The target is a DJ-1/PfpI family protein from Campylobacterales, and the binder is a nanobody.

Target sequence, numbered straight along the chain: MARVCVPLAKGFEEIEAVSLIDVMRRGGIDVVVAGVNEELVTGANGITLKADTDIKYVIADDLDMIVLPGGWDGTYALAENPTVQQLLKEMQAKEKIVGAICAAP

Starting nanobody, numbered the same way: EVQLVESGGGLVQPGGSLRLSCTASGMSAIMYVMGWYRQAPGNQRELAATILNGDITNYADSVKGRFTISRDKNTVYLQMNSLKPEDTAVYYCHLDSLGRGFSVSEYWGQGTQVTVSS

Backbone model:
Amino acid sequence: MARVCVPLAKGFEEIEAVSLIDVMRRGGIDVVVAGVNEELVTGANGITLKADTDIKYVIADDLDMIVLPGGWDGTYALAENPTVQQLLKEMQAKEKIVGAICAAP
Amino acid sequence: EVQLVESGGGLVQPGGSLRLSCTASGMSAIMYVMGWYRQAPGNQRELAATILNGDITNYADSVKGRFTISRDKNTVYLQMNSLKPEDTAVYYCHLDSLGRGFSVSEYWGQGTQVTVSS
Repeated sequence: MARVCVPLAKGFEEIEAVSLIDVMRRGGIDVVVAGVNEELVTGANGITLKADTDIKYVIADDLDMIVLPGGWDGTYALAENPTVQQLLKEMQAKEKIVGAICAAP
Repeated sequence: EVQLVESGGGLVQPGGSLRLSCTASGMSAIMYVMGWYRQAPGNQRELAATILNGDITNYADSVKGRFTISRDKNTVYLQMNSLKPEDTAVYYCHLDSLGRGFSVSEYWGQGTQVTVSS
């Protein structure tokens, strides 16, 4: 089973995150929604999602891909977290897929 | 409009091989998962193999090691080797797509029969 991590931090774009997760899960992909230091993650527009796990428990070896939802705000919030940064470095070092979704031109 | 055109089904003996293809026309998506689901008589439709953007493959346990999914542009291929009678089913091409406006759309092909019989 392919496994993809979608990290969420406070202020994430709800439409972007939910649509991304939904499409992958409809396709049979094992999507792990990882909160950044929060089990309940509130987005930019006040919608709160319950994460599957915390980012600190996510191991690069278990993943095929990590996909960052949201544009500037979502990416900026994730970039501030040292655990997310370390996971991204490990994914790149292991030549695994790192993706980002941006809604804005 | 997105259309899925399948081909490659047929009748084959156990241990034989078939290659399915599915071409998606009219697709404009920033992310998509494409592949095949199958449905044997009396059973629910089940995932056989999918591919995310041509990169990440996913297989049902029952076909792992025997089926290989791949993509060339807007066409996805399923190489089915070491076929067993249990693989007999209608195989449906399937597409889940995420558009630029973050709309989620689902499309199915017409289905192609695969029959594995001695």

Nothing here was measured at the bench; the structures and the binding effects alike are computational predictions.

The first mutant carried two swaps, N58F in CDR2 and F102K in CDR3. Predicted binding was weaker than the parent's, so the parent stayed. In the parent, the N58 side chain hydrogen-bonded to the backbone of the target's A2 and G28, while F102 sat among I15, E16, S19, I101 and A103, with its own backbone hydrogen-bonded to S19. The mutant's contacts could not be placed with confidence. A likely factor is that lysine put a charge where an aromatic ring had rested on largely nonpolar neighbors, but the two swaps were never separated.

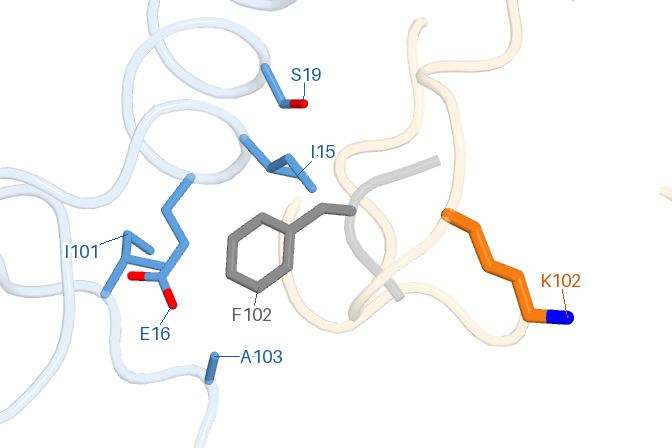
Close-up of F102K laid onto the earlier design's pose, with the old side chain gray, the new one orange and target residues I15, E16, S19, I101 and A103 blue. Throughout, dashed lines are the polar contacts of just the one model drawn; only those that persist from model to model count as bonds in the text.

Next came G54→A, a single swap in CDR2. Predicted affinity increased, and this mutant became the parent. Glycine has no side chain, and G54 had made no steady contact with the target. The alanine's methyl group rested on M65, a strand residue. N58 also picked up contact with G28, while V33 lost its contact with G27. The small new nonpolar contact may account for the gain.

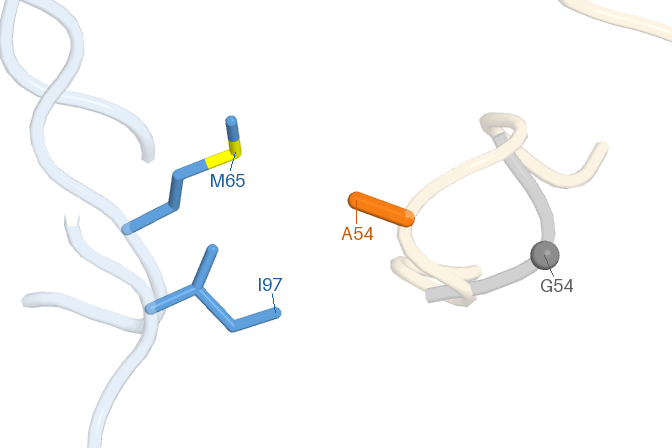
Close-up of G54A, with the old binder laid onto the new pose and target residues M65 and I97 drawn.

The third mutant was D96→V, in CDR3. The swap was computed to be favorable, and it was carried forward. D96 had formed a salt bridge with R26, on a target helix, so this exchange gave up a charge pair. V96 instead lay against both V23 and the R26 side chain. Meanwhile E106 of the binder formed a salt bridge with R26, V33 regained G27, and T50 touched G28, though N58 let go of G28. Perhaps valine suited the nonpolar V23 while E106 answered the arginine's charge.

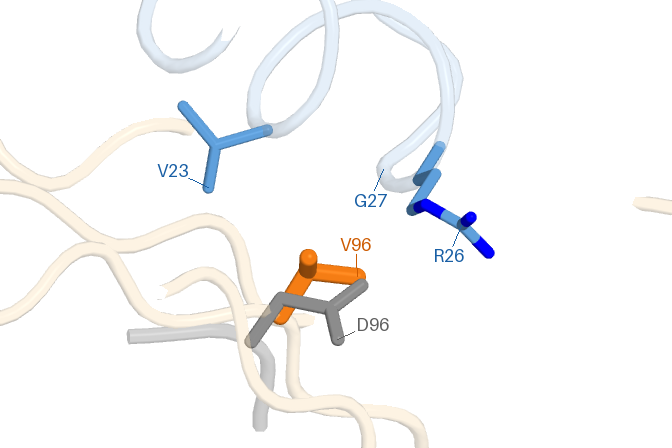
Close-up of D96V, with target residues V23, R26 and G27 drawn.

M31→L followed, in CDR1. Predicted binding was essentially unchanged, and the parent was kept. M31 had rested on L20, V23 and M24, all nonpolar helix residues. L31 stayed near the same three, and near I101, but touched them only lightly. Both side chains are nonpolar and similar in size, which may be why the exchange was close to neutral.

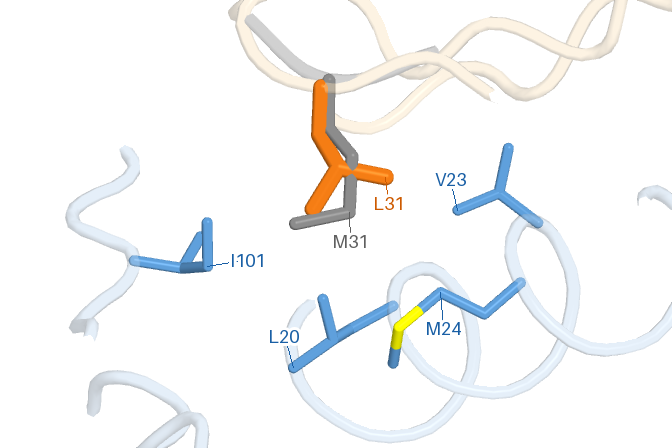
Close-up of M31L, with target residues L20, V23, M24 and I101 drawn.

Then L52→Y, in CDR2. This one was predicted to diminish binding, and the parent stood. L52 had been in contact with M24 and M65. Y52 kept both and added I29, and V56's predecessor, I56, also reached I29. Yet contacts elsewhere fell away: A54 to M65, F102 to I101, and V104 to S19. Tyrosine is larger and more polar than leucine, so it may have fitted this nonpolar patch only by disturbing its neighbors.

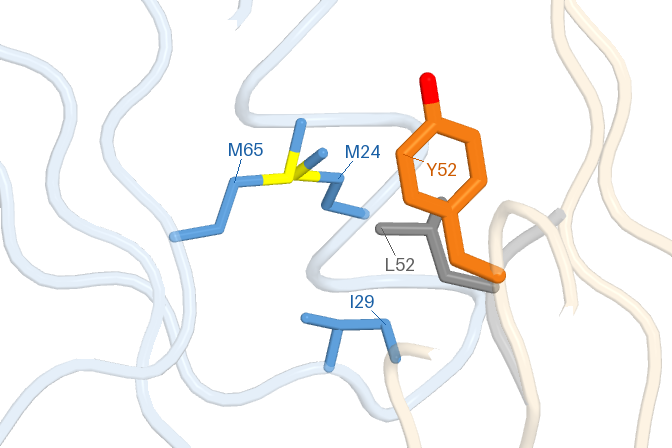
Close-up of L52Y, with target residues M24, I29 and M65 drawn.

The next mutant paired S28→D in CDR1 with I56→V in CDR2. Together the swaps were predicted to boost binding, and both entered the parent. Position 28 had no steady target contact before or after. At 56, isoleucine had touched A2, D64, M65 and I97; valine touched A2, V4, I29 and M65. The neighboring T57 gained a backbone-to-backbone hydrogen bond with A2, while M31 lost V23 and A54 lost M65. Valine remained nonpolar but was smaller, which may have suited the site, although this mutant alone could not say which swap mattered.

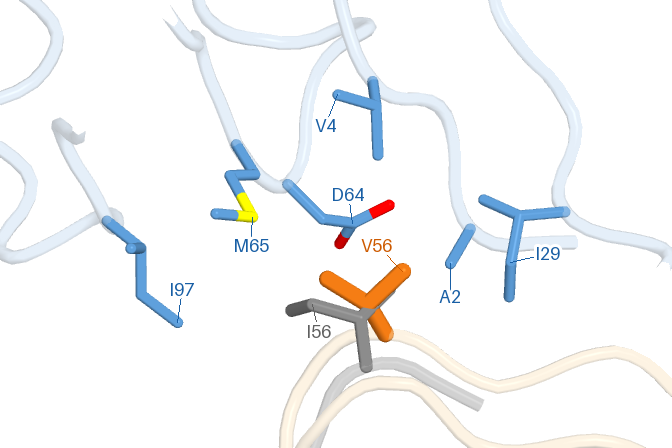
Close-up of I56V, with target residues A2, V4, I29, D64, M65 and I97 drawn.

Two neighboring CDR2 positions changed next: D55→K and V56→R. Predicted binding was far weaker, and the parent was retained. D55 had been in contact with I97, and V56 with A2, V4, I29 and M65. Neither new side chain could be placed with confidence. The inference is that long, positively charged groups were a poor match for a mostly nonpolar surface, with the blame still shared between the two positions.

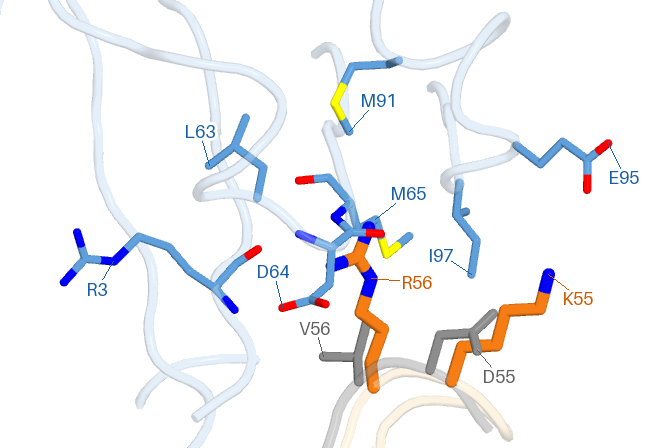
Close-up of V56R and D55K laid onto the earlier design's pose, with target residues R3, L63, D64, M65, M91, E95 and I97 drawn.

V33→N, in CDR1, was a single swap. Predicted affinity decreased sharply, and the parent did not change. V33 had rested against G27, at the end of a target helix, and I29, in the loop beyond it. Asparagine is close to valine in size but polar, and its contacts could not be modelled confidently. The loss of a nonpolar side chain beside I29 is a plausible reason.

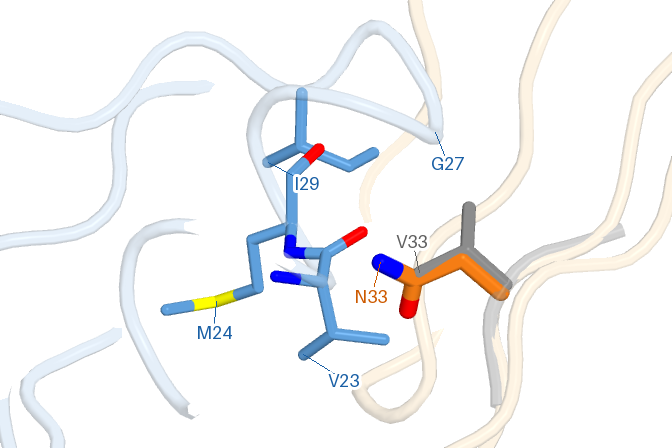
Close-up of V33N laid onto the earlier design's pose, with target residues V23, M24, G27 and I29 drawn.

After that came V104→I, in CDR3. The computed effect was about neutral, so the parent stayed as it was. V104 had touched S19 and V23 on the target helix. I104 held both and reached D22 as well. One extra carbon left the side chain nonpolar, and the added contact brought no clear predicted benefit.

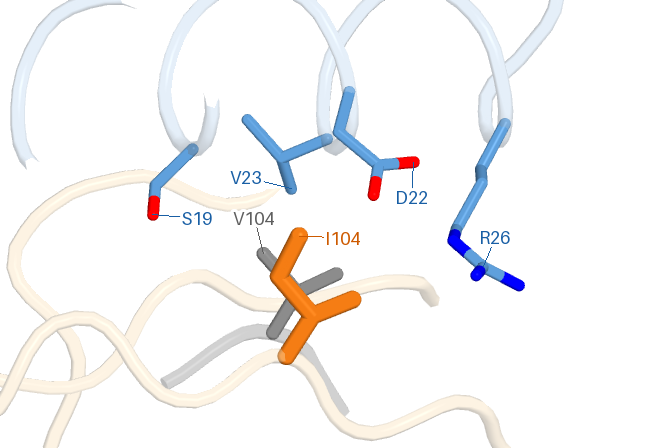
Close-up of V104I, with target residues S19, D22, V23 and R26 drawn.

Another double mutant combined N58→L in CDR2 with L98→M in CDR3. Predicted binding was level with the parent's, and neither swap was kept. L58 gave up the side-chain hydrogen bond to the backbone of G28 and made only slight contact with A2, G28 and D30. M98 stayed on S19 and V23, as L98 had. Elsewhere M31 gained V23 and V96 gained G27, while V56 lost A2 and T57 lost its backbone bond to A2. These gains and losses may have offset one another, but the pair cannot show what each swap did.

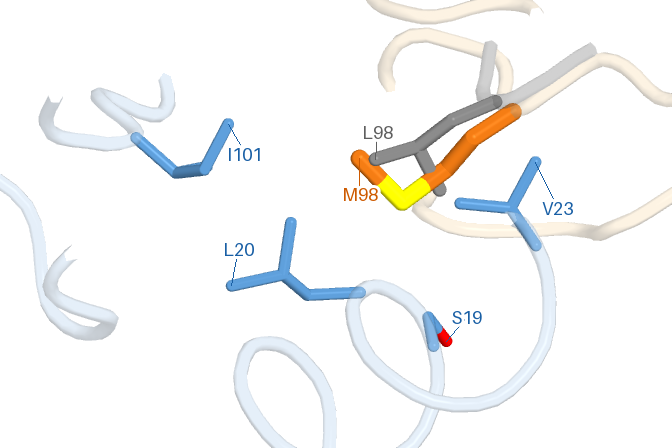
Close-up of L98M, with target residues S19, L20, V23 and I101 drawn.

A triple mutant followed: D55→G in CDR2, with G101→D and V104→I in CDR3. Predicted affinity increased, and all three swaps went into the parent. G55 gave up D55's contact with I97, and position 101 touched nothing steadily in either form. I104 again added D22 to S19 and V23. M31 regained V23, L52 regained M24 and A54 regained M65, while the contacts of V56 and T57 with A2 were lost. V104→I had been about neutral alone, so the gain probably needed one of the other swaps or the combination; the contacts don't settle which.

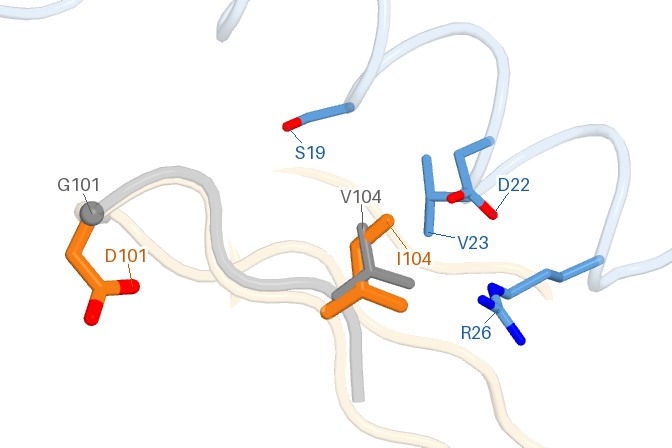
Close-up of V104I and G101D, with target residues S19, D22, V23 and R26 drawn.

Next, M31→Y in CDR1 was joined by T50→Q in CDR2. The pair was computed to be strongly unfavorable, and the parent was kept. Y31 held L20 but lost V23 and M24. Q50 kept the side-chain hydrogen bond to the backbone of G27 but lost its closer contact with G27 and G28. N58 moved its hydrogen bond from G28 to A2, and F102's backbone bond to S19 disappeared. Both new side chains were larger, and they may have upset the fit, though their shares are unknown.

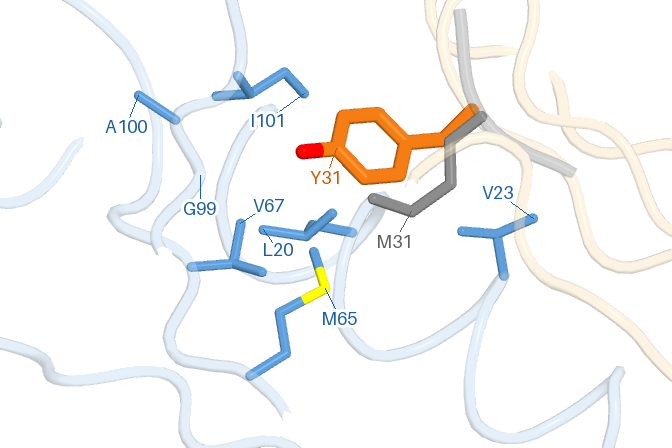
Close-up of M31Y, with target residues L20, V23, M65, V67, G99, A100 and I101 drawn.

T50 came up again, this time alone, as T50→W. Predicted binding was much weaker, and the parent held. The threonine had hydrogen-bonded through its side chain to the backbone of G27 while resting on G27 and G28. The tryptophan lost that bond and lay on A2, G28 and I29 instead. M31, L52 and V56 each lost a contact too. A small polar side chain had given way to a very large aromatic one, probably too bulky for this spot.

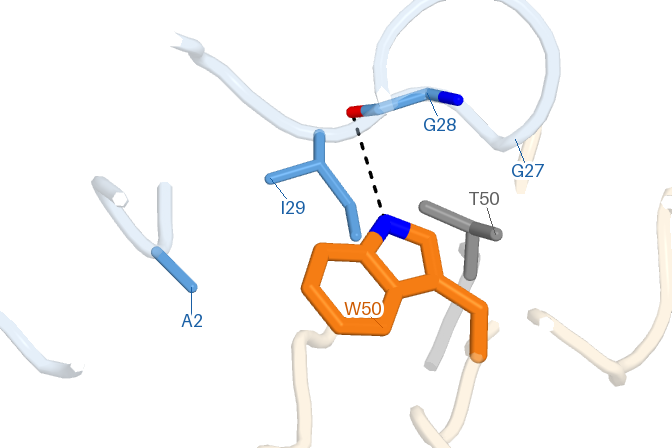
Close-up of T50W, with target residues A2, G27, G28 and I29 drawn.

V56→I then restored the starting side chain at that CDR2 position. Predicted affinity decreased, and valine stayed. I56 kept V4, D64 and M65 and even added I97, so the contact list doesn't explain the loss. The extra bulk may have cost something the contacts don't show. The result does support valine as a contributor to the earlier gain with S28→D.

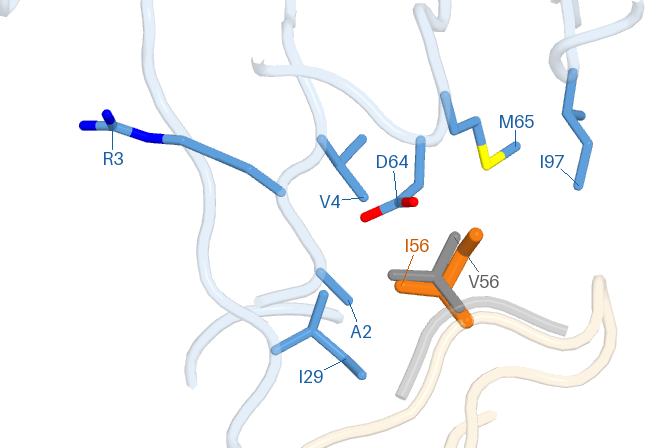
Close-up of V56I, with target residues A2, R3, V4, I29, D64, M65 and I97 drawn.

I104→Y, in CDR3, was next. The swap was predicted to diminish binding, and it was not adopted. I104 had touched S19, D22 and V23. Y104 turned to R26 instead, with a side-chain hydrogen bond and close contact. In that model, E106 lost its salt bridge with R26, F102 lost its backbone bond to S19, and L52 lost M65. The new polar contact seems not to have repaid those losses.

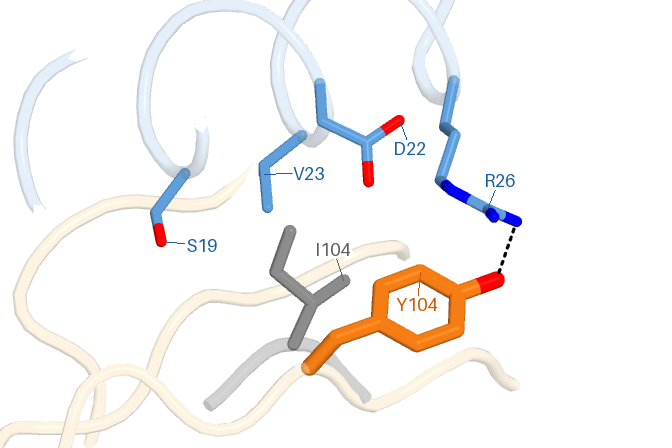
Close-up of I104Y, with target residues S19, D22, V23 and R26 drawn.

Position 56 returned with V56→K, now unaccompanied. Predicted binding was far weaker, and the parent remained. V56 had rested on V4, D64 and M65; the lysine could not be placed with confidence. D64 is acidic and might have seemed a partner for lysine, but any such attraction evidently didn't make up for placing a charge beside V4 and M65.

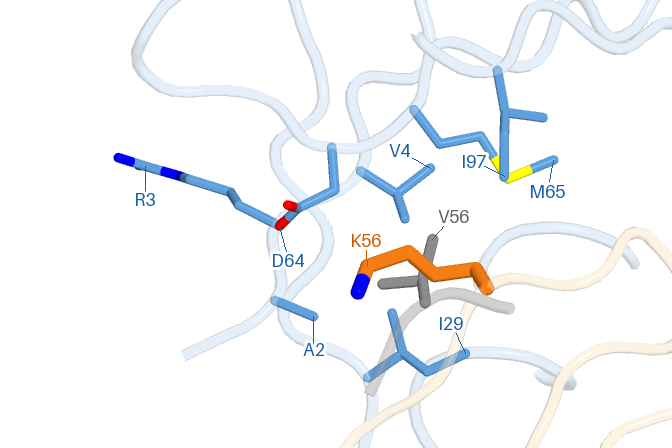
Close-up of V56K, with target residues A2, R3, V4, I29, D64, M65 and I97 drawn.

V96→D put the original CDR3 aspartate into the newer background. It was computed to be unfavorable, and valine was retained. D96 still touched R26 but lost V23. Y37 gained a side-chain hydrogen bond to R26's backbone, N58 gained G28 and I104 gained R26, yet V33 lost I29, T50 lost G28 and F102 lost A103. As before, a nonpolar side chain appeared to suit V23 better than a charged one.

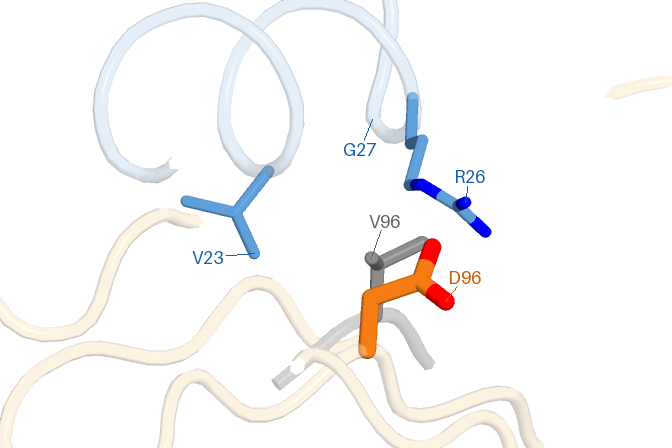
Close-up of V96D, with target residues V23, R26 and G27 drawn.

Then I104→V reversed one swap of the triple mutant. Predicted binding barely differed, and the parent was kept. V104 held S19 and V23 but gave up D22. The two side chains are both nonpolar and differ by one carbon, in keeping with the neutral result seen in the other direction.

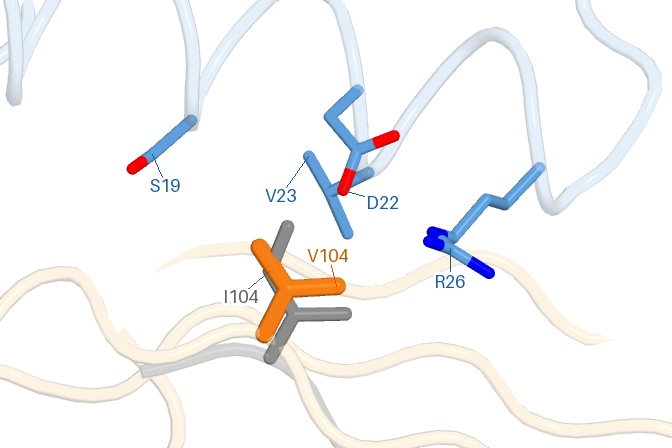
Close-up of I104V, with target residues S19, D22, V23 and R26 drawn.

The overall best was therefore the triple mutant's design, with G54A, D96V, S28D, I56V, D55G, G101D and V104I accumulated. Its predicted binding was far stronger than the starting nanobody's.

Best design: EVQLVESGGGLVQPGGSLRLSCTASGMDAIMYVMGWYRQAPGNQRELAATILNAGVTNYADSVKGRFTISRDKNTVYLQMNSLKPEDTAVYYCHLVSLGRDFSISEYWGQGTQVTVSS

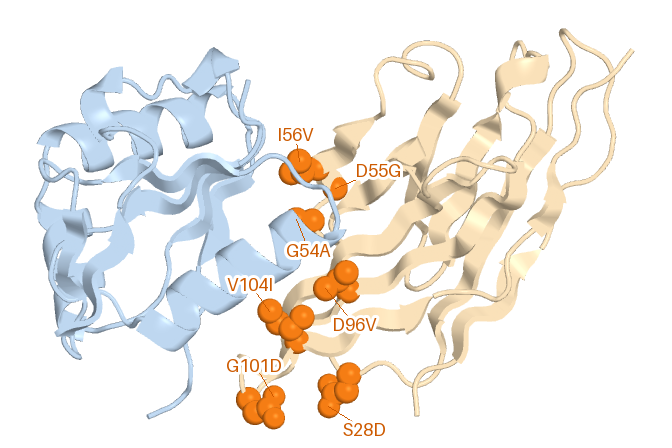
The whole final complex, with the target pale blue, the binder pale orange and the side chains that differ from the start shown as orange spheres.

So what does this target want from a binder? The predictions favor a mostly nonpolar surface with a few well-placed polar contacts. On the helix around S19, V23 and R26, they favor valine over aspartate at 96, and valine or isoleucine over tyrosine at 104, with E106 available to pair with R26. M31 and leucine looked interchangeable there. L98 and F102 complete this side; F102 is worth keeping, though its lysine swap was tested only alongside another.

Around V4, M65 and I29, the predictions favor valine at 56: isoleucine was worse, and lysine far worse. They also favor leucine over tyrosine at 52, alanine over glycine at 54, and valine over asparagine at 33. At 50, keep the small threonine that bonds to G27's backbone; tryptophan was strongly disfavored, and glutamine fared badly in a pair. N58 can bond to G28's backbone, but its importance is unresolved. So are the separate effects of S28D, D55G and G101D. Above all, avoid charge at 56 and bulk at 50.